Researcher: How does the starting nanobody sit on its target, an archaeal Trm112 family protein?

Target: MVDLRRRLLDVLACPACHHHPLKLEVHFEEEVEWSGQRPTRPLCERYCALNGGPLPEDPEICVECMRRDVVAGSLVCERCGRRYGISEGVPDLLIS

Starting design: EVQLVESGGGQVETGGSLRLSCQASGSTSSIEATAWFRQRPGKEREFVATILSKYGITTYGSSVKGRFTISRDNAKSTVYLQMNSLKPEDTAVYYCYALSYYDNSWGQGTQVTVSS

In silico complex, binder last:
Amino acid sequence: MVDLRRRLLDVLACPACHHHPLKLEVHFEEEVEWSGQRPTRPLCERYCALNGGPLPEDPEICVECMRRDVVAGSLVCERCGRRYGISEGVPDLLIS
Amino acid sequence: EVQLVESGGGQVETGGSLRLSCQASGSTSSIEATAWFRQRPGKEREFVATILSKYGITTYGSSVKGRFTISRDNAKSTVYLQMNSLKPEDTAVYYCYALSYYDNSWGQGTQVTVSS
């Protein structure tokens, strides 16, 4: 199975305060082979987690995004300051 | 390729409830997340809720705080949006969105109208 893809940030919100987007801090990532069709438009709808901002004008950057899986890191909500760990490619977004 | 079909929209009075369904077909095992967005009259499309395929982790937009619940039935390849305590401002076209390994897909939308 795959580790965390940056594209998931496009559809994530802070589980506590519901702020979007969550910011990504990458501690360790792996390169993976991309065998999908080259995109003719950006793969995300609202937020580019690779650039940390607006969707790219050139969708070729999405090929590079899909070749880089996040194994360890953090998701950070800049509104409330909460941090959610990413371990073995799985974000811990549960609030206990 | 993933195809999405929404259903369950309709008209309901303020305070009422509706459950939307989003049935996926095609390469459904490639879906990494399923989300609901909505477009209110005169507004841009806004995020409502997401469920991740792995572990069933859910997240919600601030506008639906505590009133909506996203869930899934993997045997039916279906994701649900339970909408409670509906308000007139929830009137919108609700769209299902799937983020898959290769692509993303939108459904056709289903109209929800909440009358005062």
């Amino acid at each position: 199975m795959v580790d965390l893809r940056r594209r998931l940030l496009d559809v994530l919100a802070c589980p506590a305060c519901h702020h979007h987007p969550l910011k990504l801090e990458v501690h360790f990532e792996e390169e993976v082979e991309w065998s999908g069709q080259r995109p003719t438009r950006p793969l995300c709808e609202r937020y580019c987690a690779l650039n940390g901002g607006p969707l790219p004008e050139d969708p070729e950057i999405c090929v590079e995004c899909m070749r880089r899986d996040v194994v360890a890191g953090s998701l950070v909500c800049e509104r409330c300051g909460r941090r959610y760990g990413i371990s073995e490619g799985v974000p811990d977004l549960l609030i206990s | 390729e993933v195809q999405l079909v929404e259903s369950g929209g309709g008209q309901v009075e303020t305070g009422g409830s509706l459950r939307l369904s989003c049935q996926a077909s095609g390469s459904t095992s490639s879906i990494e997340a399923t989300a609901w967005f909505r477009q209110r009259p005169g507004k841009e499309r806004e995020f409502v809720a997401t469920i991740l395929s792995k572990y069933g982790i859910t997240t919600y937009g601030s506008s639906v705080k505590g009133r909506f619940t996203i869930s899934r039935d993997n045997a039916k390849s279906t994701v649900y949006l339970q909408m409670n305590s509906l308000k007139p401002e929830d009137t919108a076209v609700y769209y299902c969105y799937a983020l898959s390994y290769y692509d993303n897909s939108w459904g056709q939308g289903t109209q929800v109208t909440v009358s005062s």

Modeller: The structures and binding effects here are a prediction model's best guesses, and none has been measured. Numbering is sequential along each chain, with no antibody scheme. The binder's F37, F47, T50 and Y97 gather around target V11, on a helix near the N-terminus. CDR2 reaches target L8, L12, A13, V90 and L93, while CDR3 runs along target V2, R5 and R7. Framework W106 hydrogen-bonds to target E45.

Researcher: What does S100D do? This CDR3 serine makes a backbone hydrogen bond to target R7.

Modeller: Predicted binding is essentially unchanged, so the starting design remains the incumbent, the best so far. Aspartate keeps the bond, which needs no particular side chain.

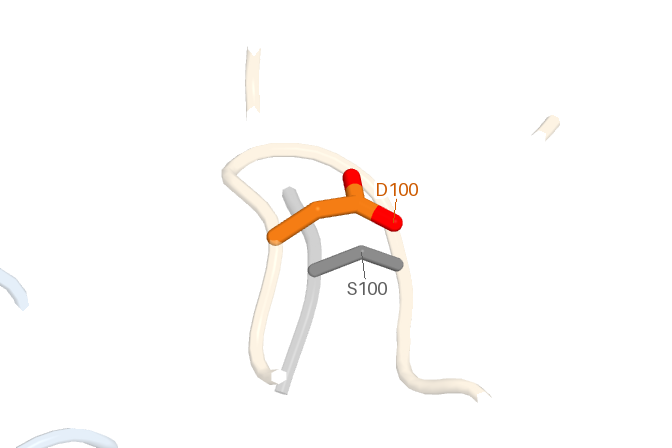
S100D, with no target residue near enough to draw; close-ups show old side chains gray, new ones orange and target residues blue. In every panel, a dashed line is a polar contact in that particular model; the text follows the consensus of the predictions, so the two can differ.

Researcher: And I57P/Y97A? I57 in CDR2 rests on target L93, and Y97 in CDR3 on target V11 and E45.

Modeller: This variant is predicted to diminish binding. Proline still meets target L93, but alanine has no steady contact, and W106 loses its bond to target E45. Removing the ring probably leaves a gap, though the two substitutions cannot be judged separately.

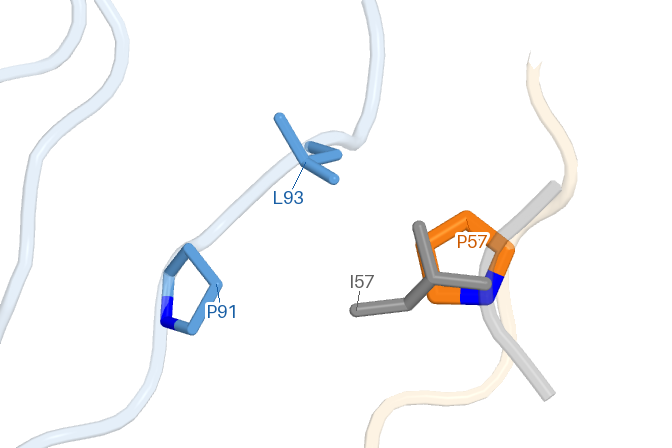
I57P beside target P91 and L93.

Researcher: What about T50M/Y97V? Besides replacing that ring, it changes a CDR2 threonine that touches target V11 and hydrogen-bonds to its backbone.

Modeller: The pair is predicted to destabilize the complex severely. Methionine touches target V11 and L12 without the hydrogen bond, and valine makes no lasting contact. T59, Y60 and W106 also lose bonds, suggesting that hydrophobic bulk cannot replace the original fit.

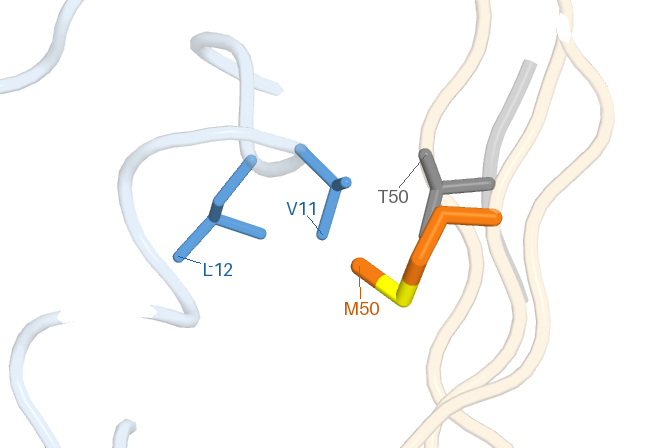
T50M with target V11 and L12.

Researcher: Suppose those same neighbors of target V11 become polar, with T50Q/Y97K?

Modeller: That is predicted to diminish binding sharply. No reliable pose emerges, so any explanation is tentative, but long polar side chains may be costly to bury around a valine.

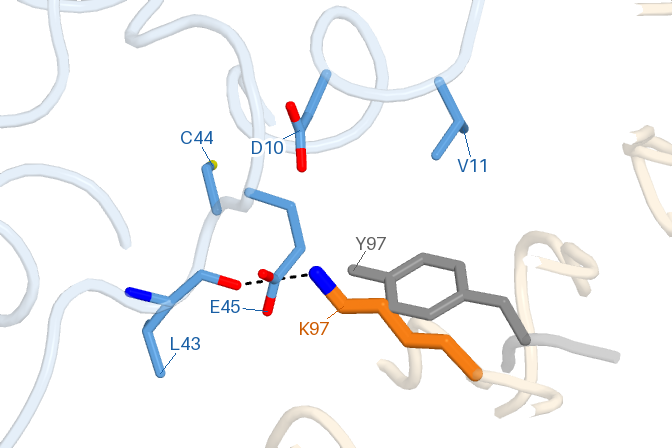
Y97K with target D10, V11, L43, C44 and E45.

Researcher: How does T50D/Y101D fare? T50 holds target V11, while Y101 in CDR3 lies against target V2 and R5 and bonds to R7 through its backbone.

Modeller: It is predicted to destabilize the complex greatly. D50 only grazes target V11 and L12, D101 has just a backbone bond to target R5, and F37 and F47 lose target V11. A carboxylate probably suits that nonpolar patch poorly, and the missing ring may add to the cost.

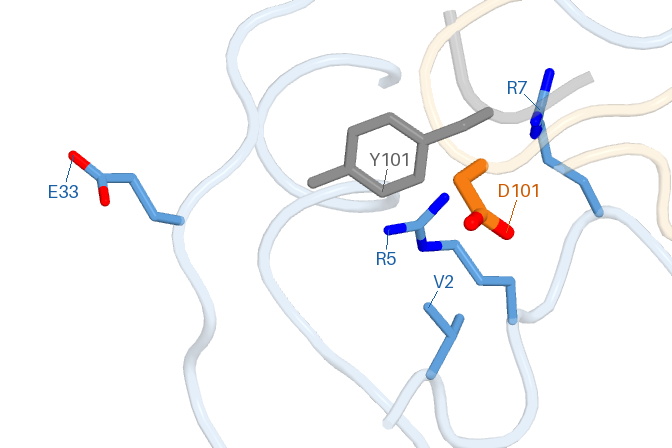
Y101D with target V2, R5, R7 and E33.

Researcher: Take L99I/S100L in CDR3. L99 touches target R7 and L8, and S100 has its backbone bond to target R7.

Modeller: Together they are predicted to boost binding, and this becomes the incumbent. I99 adds target V11 to its contacts, while L100 keeps the backbone bond. In CDR2, K54 gains target M1, I57 gains target P91, and T59 bonds to the backbone of target V11. Isoleucine's branching may fit the helix better, though neither substitution is isolated.

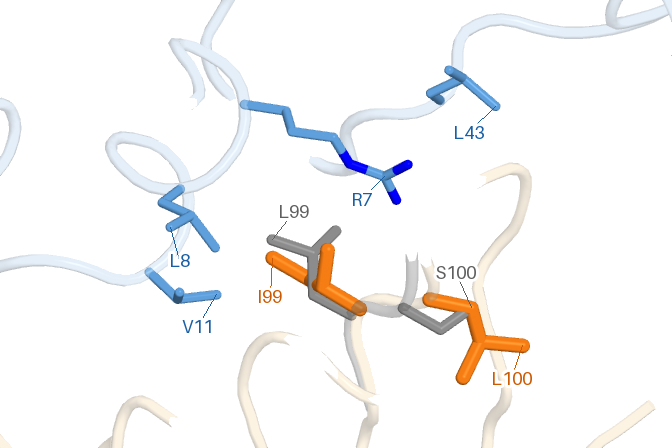
L99I/S100L with target R7, L8, V11 and L43.

Researcher: What happens with Y97E/Y101Q? Y97 covers target V11 and E45, and Y101 now both touches and hydrogen-bonds to target R5.

Modeller: The variant is predicted to diminish binding. E97 puts a negative charge near target E45, and W106 loses its bond there. Q101 touches target R5 without bonding. Repulsion and lost aromatic surface are plausible causes.

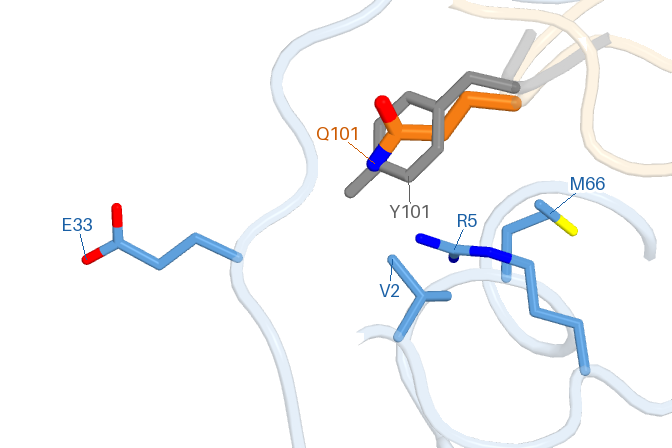
Y101Q with target V2, R5, E33 and M66.

Researcher: And T58G/I99E? T58 in CDR2 just brushes target L93, while I99 sits against target R7, L8 and V11.

Modeller: This is predicted to destabilize the complex substantially. Glycine has no steady contact. Glutamate keeps target R7 but loses L8 and V11, and approaches the like-charged target D10. That mismatch seems the likelier cause, although glycine could also loosen CDR2.

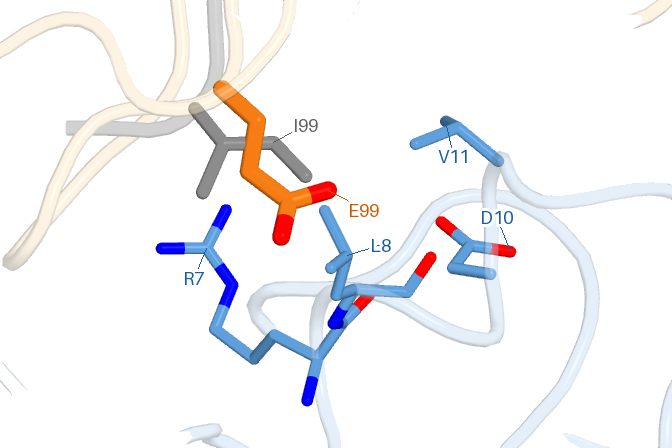
I99E with target R7, L8, D10 and V11.

Researcher: What about larger rings, I99F/Y101W, where I99 meets the target helix and Y101 meets target R5?

Modeller: They are predicted to diminish binding. W101 reaches target V2 and R5, but F99 loses target V11, and CDR2 gives up contacts with target L12, V90 and P91. The extra bulk may shift how the binder sits.

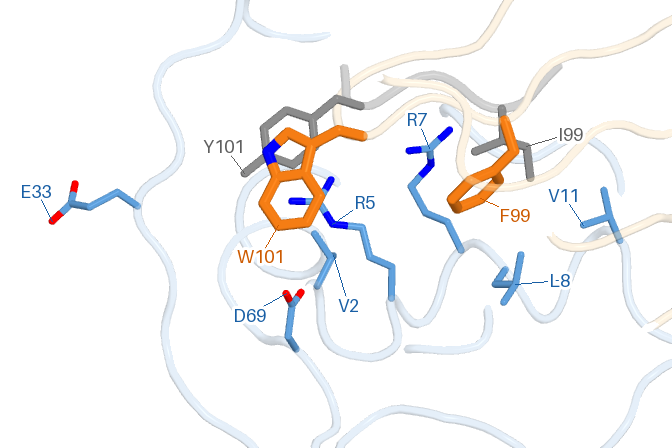
I99F/Y101W with target V2, R5, R7, L8, V11, E33 and D69.

Researcher: Does L100F matter? The leucine's contact is its backbone bond to target R7.

Modeller: Predicted binding stays about level, and the incumbent keeps leucine. Phenylalanine preserves the bond, with some reshuffling at neighboring Y101 and Y102. As with aspartate earlier, the side chain seems to matter little.

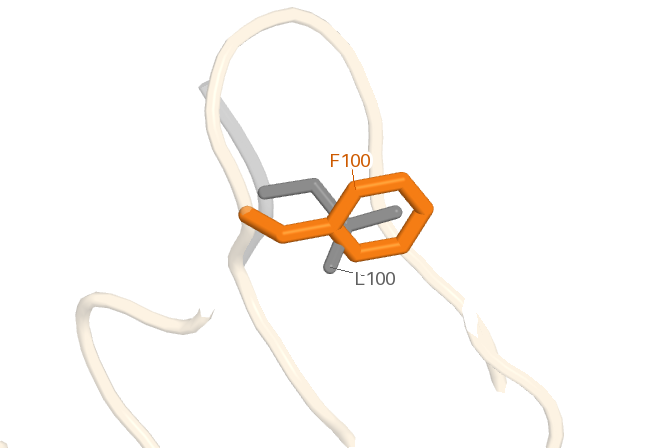
L100F, with no target residue close enough to draw.

Researcher: What about E32L in CDR1? In the incumbent, the glutamate forms a salt bridge with target R5.

Modeller: It is predicted to stabilize the complex, giving a new incumbent. Leucine lies against target R5, and Y101 gains backbone bonds to target R5 and R7. An exposed salt bridge can be worth little, and contact with arginine's nonpolar stem may seat CDR3 better.

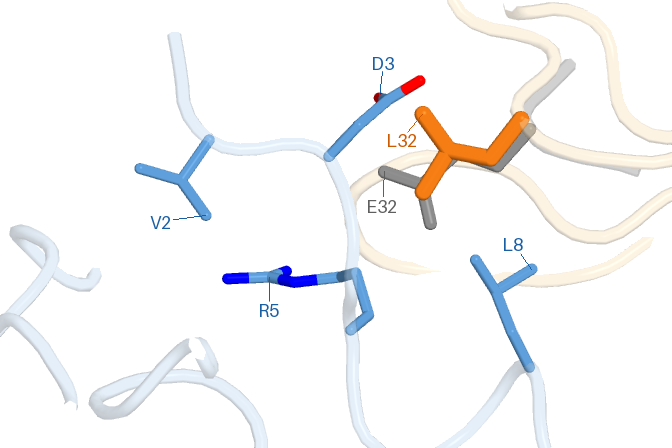
E32L with target V2, D3, R5 and L8.

Researcher: And L32F/Y101L? Both old side chains touch target R5, and the backbone of Y101 bonds to target R5 and R7.

Modeller: That combination is predicted to diminish binding. F32 touches target V2 and R5, but L101 retains only the bond to target R7. The pair may fit less well around target R5, with neither substitution clearly responsible.

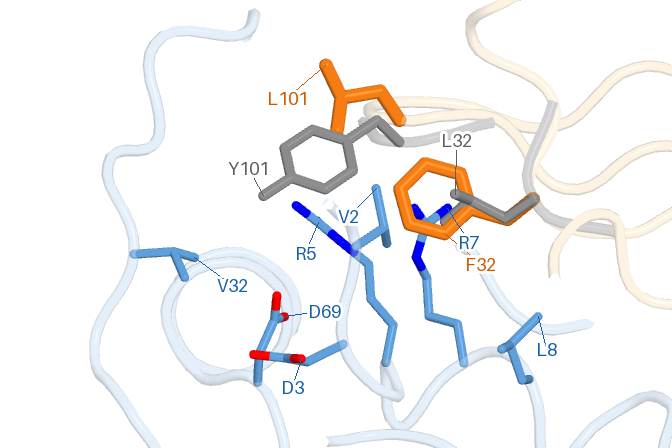
L32F/Y101L with target V2, D3, R5, R7, L8, V32 and D69.

Researcher: How about I57K alone? The isoleucine rests on target P91 and L93.

Modeller: It is predicted to destabilize the complex markedly. Lysine loses target P91 and stretches along L93 and L94 to bond with the backbone of target S96. A long, charged side chain probably suits this hydrophobic spot poorly, despite the new bond.

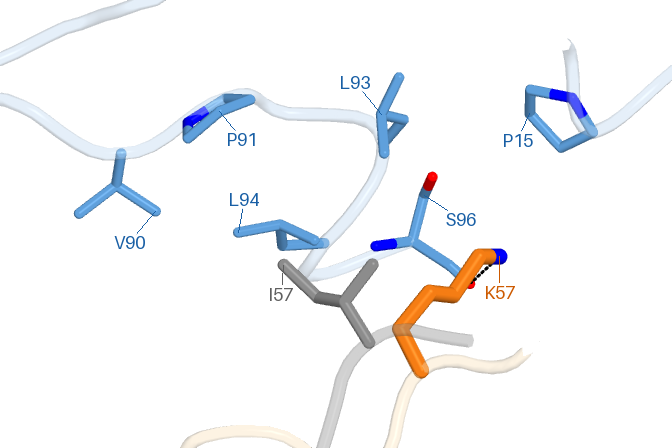
I57K with target P15, V90, P91, L93, L94 and S96.

Researcher: What does Y101L/Y102N do? Y101 contacts target R5 and R7. Its CDR3 neighbor Y102 touches target W34 and G36 and hydrogen-bonds to target E33 and S35.

Modeller: The complex is predicted to be about as stable, so the incumbent stands. L101 touches target V2 and keeps both backbone bonds, while N102 hydrogen-bonds to target W34. Neither ring appears indispensable with these replacements.

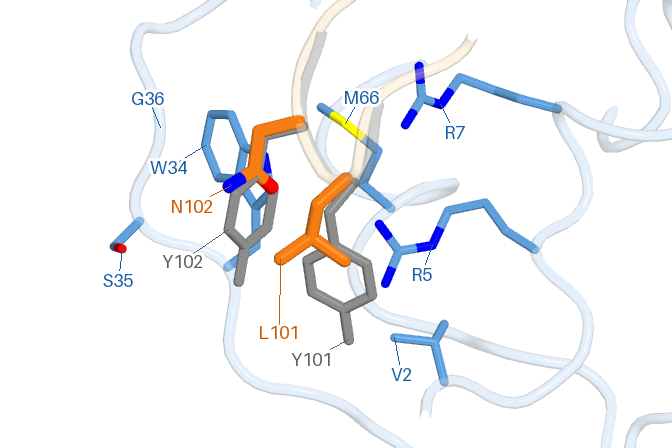
Y101L/Y102N with target V2, R5, R7, W34, S35, G36 and M66.

Researcher: Consider Y55K/I57P in CDR2. Y55 touches target V90, and I57 touches target P91 and L93.

Modeller: This variant is predicted to boost binding and takes over as incumbent. K55 keeps target V90 and P57 keeps target L93. L52 picks up target P91, T59 reaches target L93, and K54 forms a salt bridge with target D3. Proline may shape the loop favorably, though lysine could share the credit. Its earlier setback may therefore have come from Y97A.

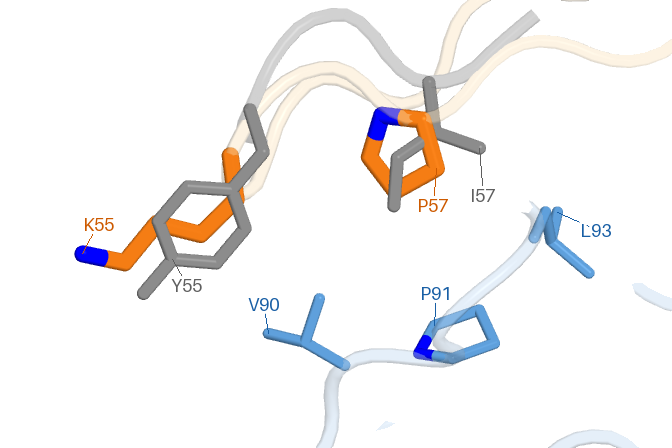
Y55K/I57P with target V90, P91 and L93.

Researcher: And T59N/Y102I? T59 bonds to the backbone of target A13 and touches A13 and L93. Y102 now spans target W34, S35, G36 and M66.

Modeller: These are predicted to diminish binding heavily. N59 loses the bond and target L93, I102 reaches only target W34, and T50 loses its bond to target V11. Since asparagine was tolerated at 102, ring loss alone is an incomplete explanation, and disruption around T59 may matter.

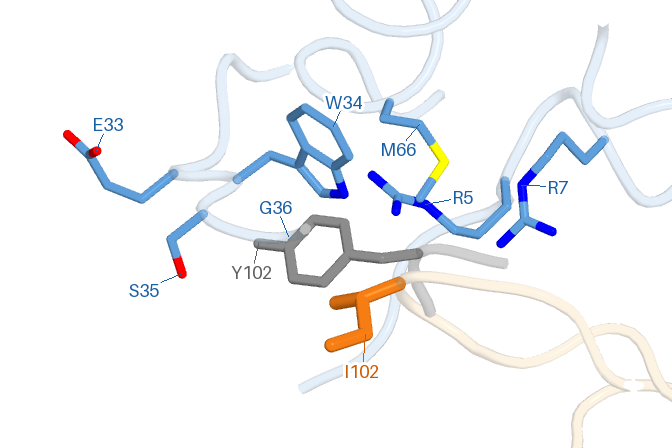
Y102I with target R5, R7, E33, W34, S35, G36 and M66.

Researcher: What about L32E/Y102L, changing the leucine on target R5 and the tyrosine across target W34 to G36?

Modeller: The complex is predicted to be strongly destabilized. E32 touches target V2 instead of R5, L102 keeps only target W34, and K54 loses its salt bridge. Undoing the earlier E32L gain probably contributes, perhaps compounded by reduced contact at 102.

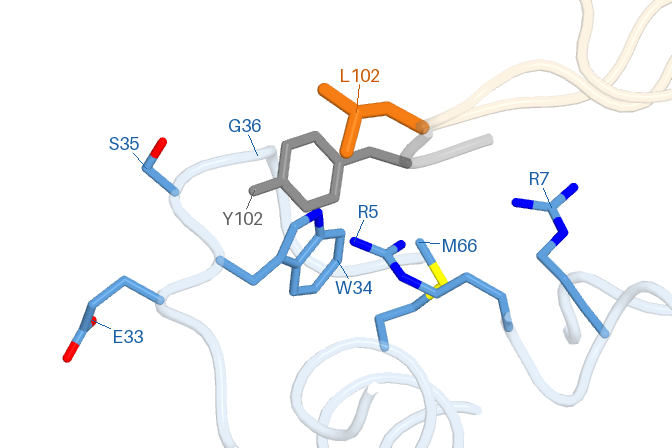
Y102L with target R5, R7, E33, W34, S35, G36 and M66.

Researcher: How does P57W compare? The proline sits on target L93.

Modeller: Tryptophan is predicted to diminish binding. It covers target D92, L93 and L94 and bonds to the backbone of target P91. However, L52 loses target P91 and K54 loses its bond to target V2, so the large ring may gain contact at its neighbors' expense.

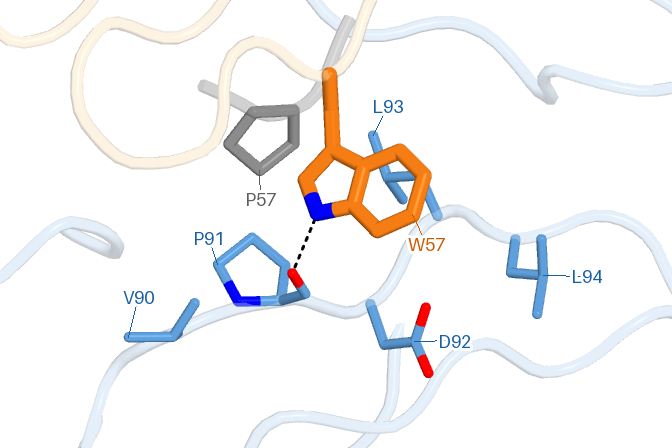
P57W with target V90, P91, D92, L93 and L94.

Researcher: And L52S/Y102S? L52 in CDR2 lies between target L12 and P91, and Y102 covers the target's W34 loop and M66.

Modeller: This is predicted to destabilize the complex drastically, with no dependable pose to inspect. Two small polar residues presumably strip packing from separate patches, but their shares are unknown.

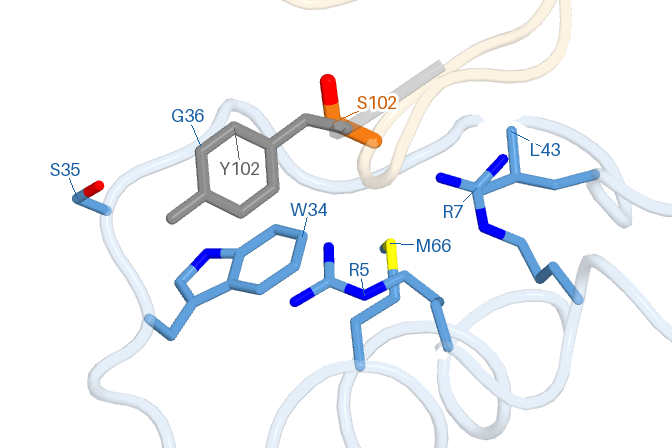
Y102S, overlaid on the incumbent's pose, with target R5, R7, W34, S35, G36, L43 and M66.

Researcher: Which design comes out best overall?

Modeller: The one carrying E32L/Y55K/I57P/L99I/S100L. It is predicted to boost binding greatly over the start, and its interface is modelled with confidence.

Final design: EVQLVESGGGQVETGGSLRLSCQASGSTSSILATAWFRQRPGKEREFVATILSKKGPTTYGSSVKGRFTISRDNAKSTVYLQMNSLKPEDTAVYYCYAILYYDNSWGQGTQVTVSS

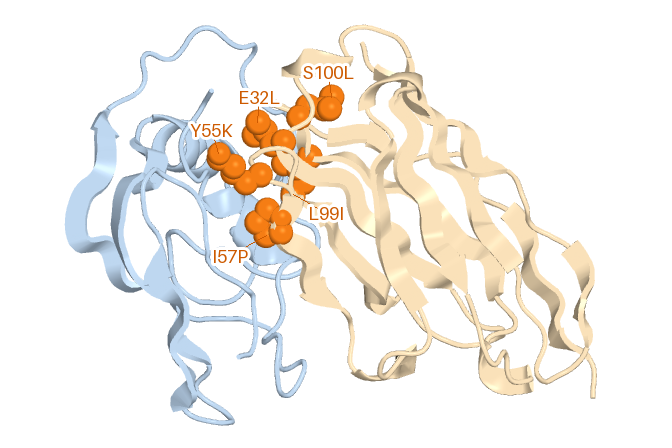
The final complex, with target pale blue, binder pale orange and side chains that differ from the start as orange spheres.

Researcher: What does this target want from a binder?

Modeller: The predictions favor a snug, largely nonpolar surround for target V11, built from the binder's F37, F47, T50, Y97 and I99, with T50 and T59 bonding to the target backbone. Leucine is preferred over glutamate at 32, against target R5. In CDR2, they favor L52 and a compact, nonpolar residue at 57 facing target P91 and L93, with P57 and K55 the best pairing seen.

CDR3 should keep its backbone bonds to target R5 and R7. Position 100 is permissive, and tyrosines suit 101 and 102, although leucine and asparagine together are tolerated there. The predictions argue against acids near target D10, E45 or V11, lysine or tryptophan at 57, and replacing T50 or Y97, though the evidence on those two comes only from paired substitutions.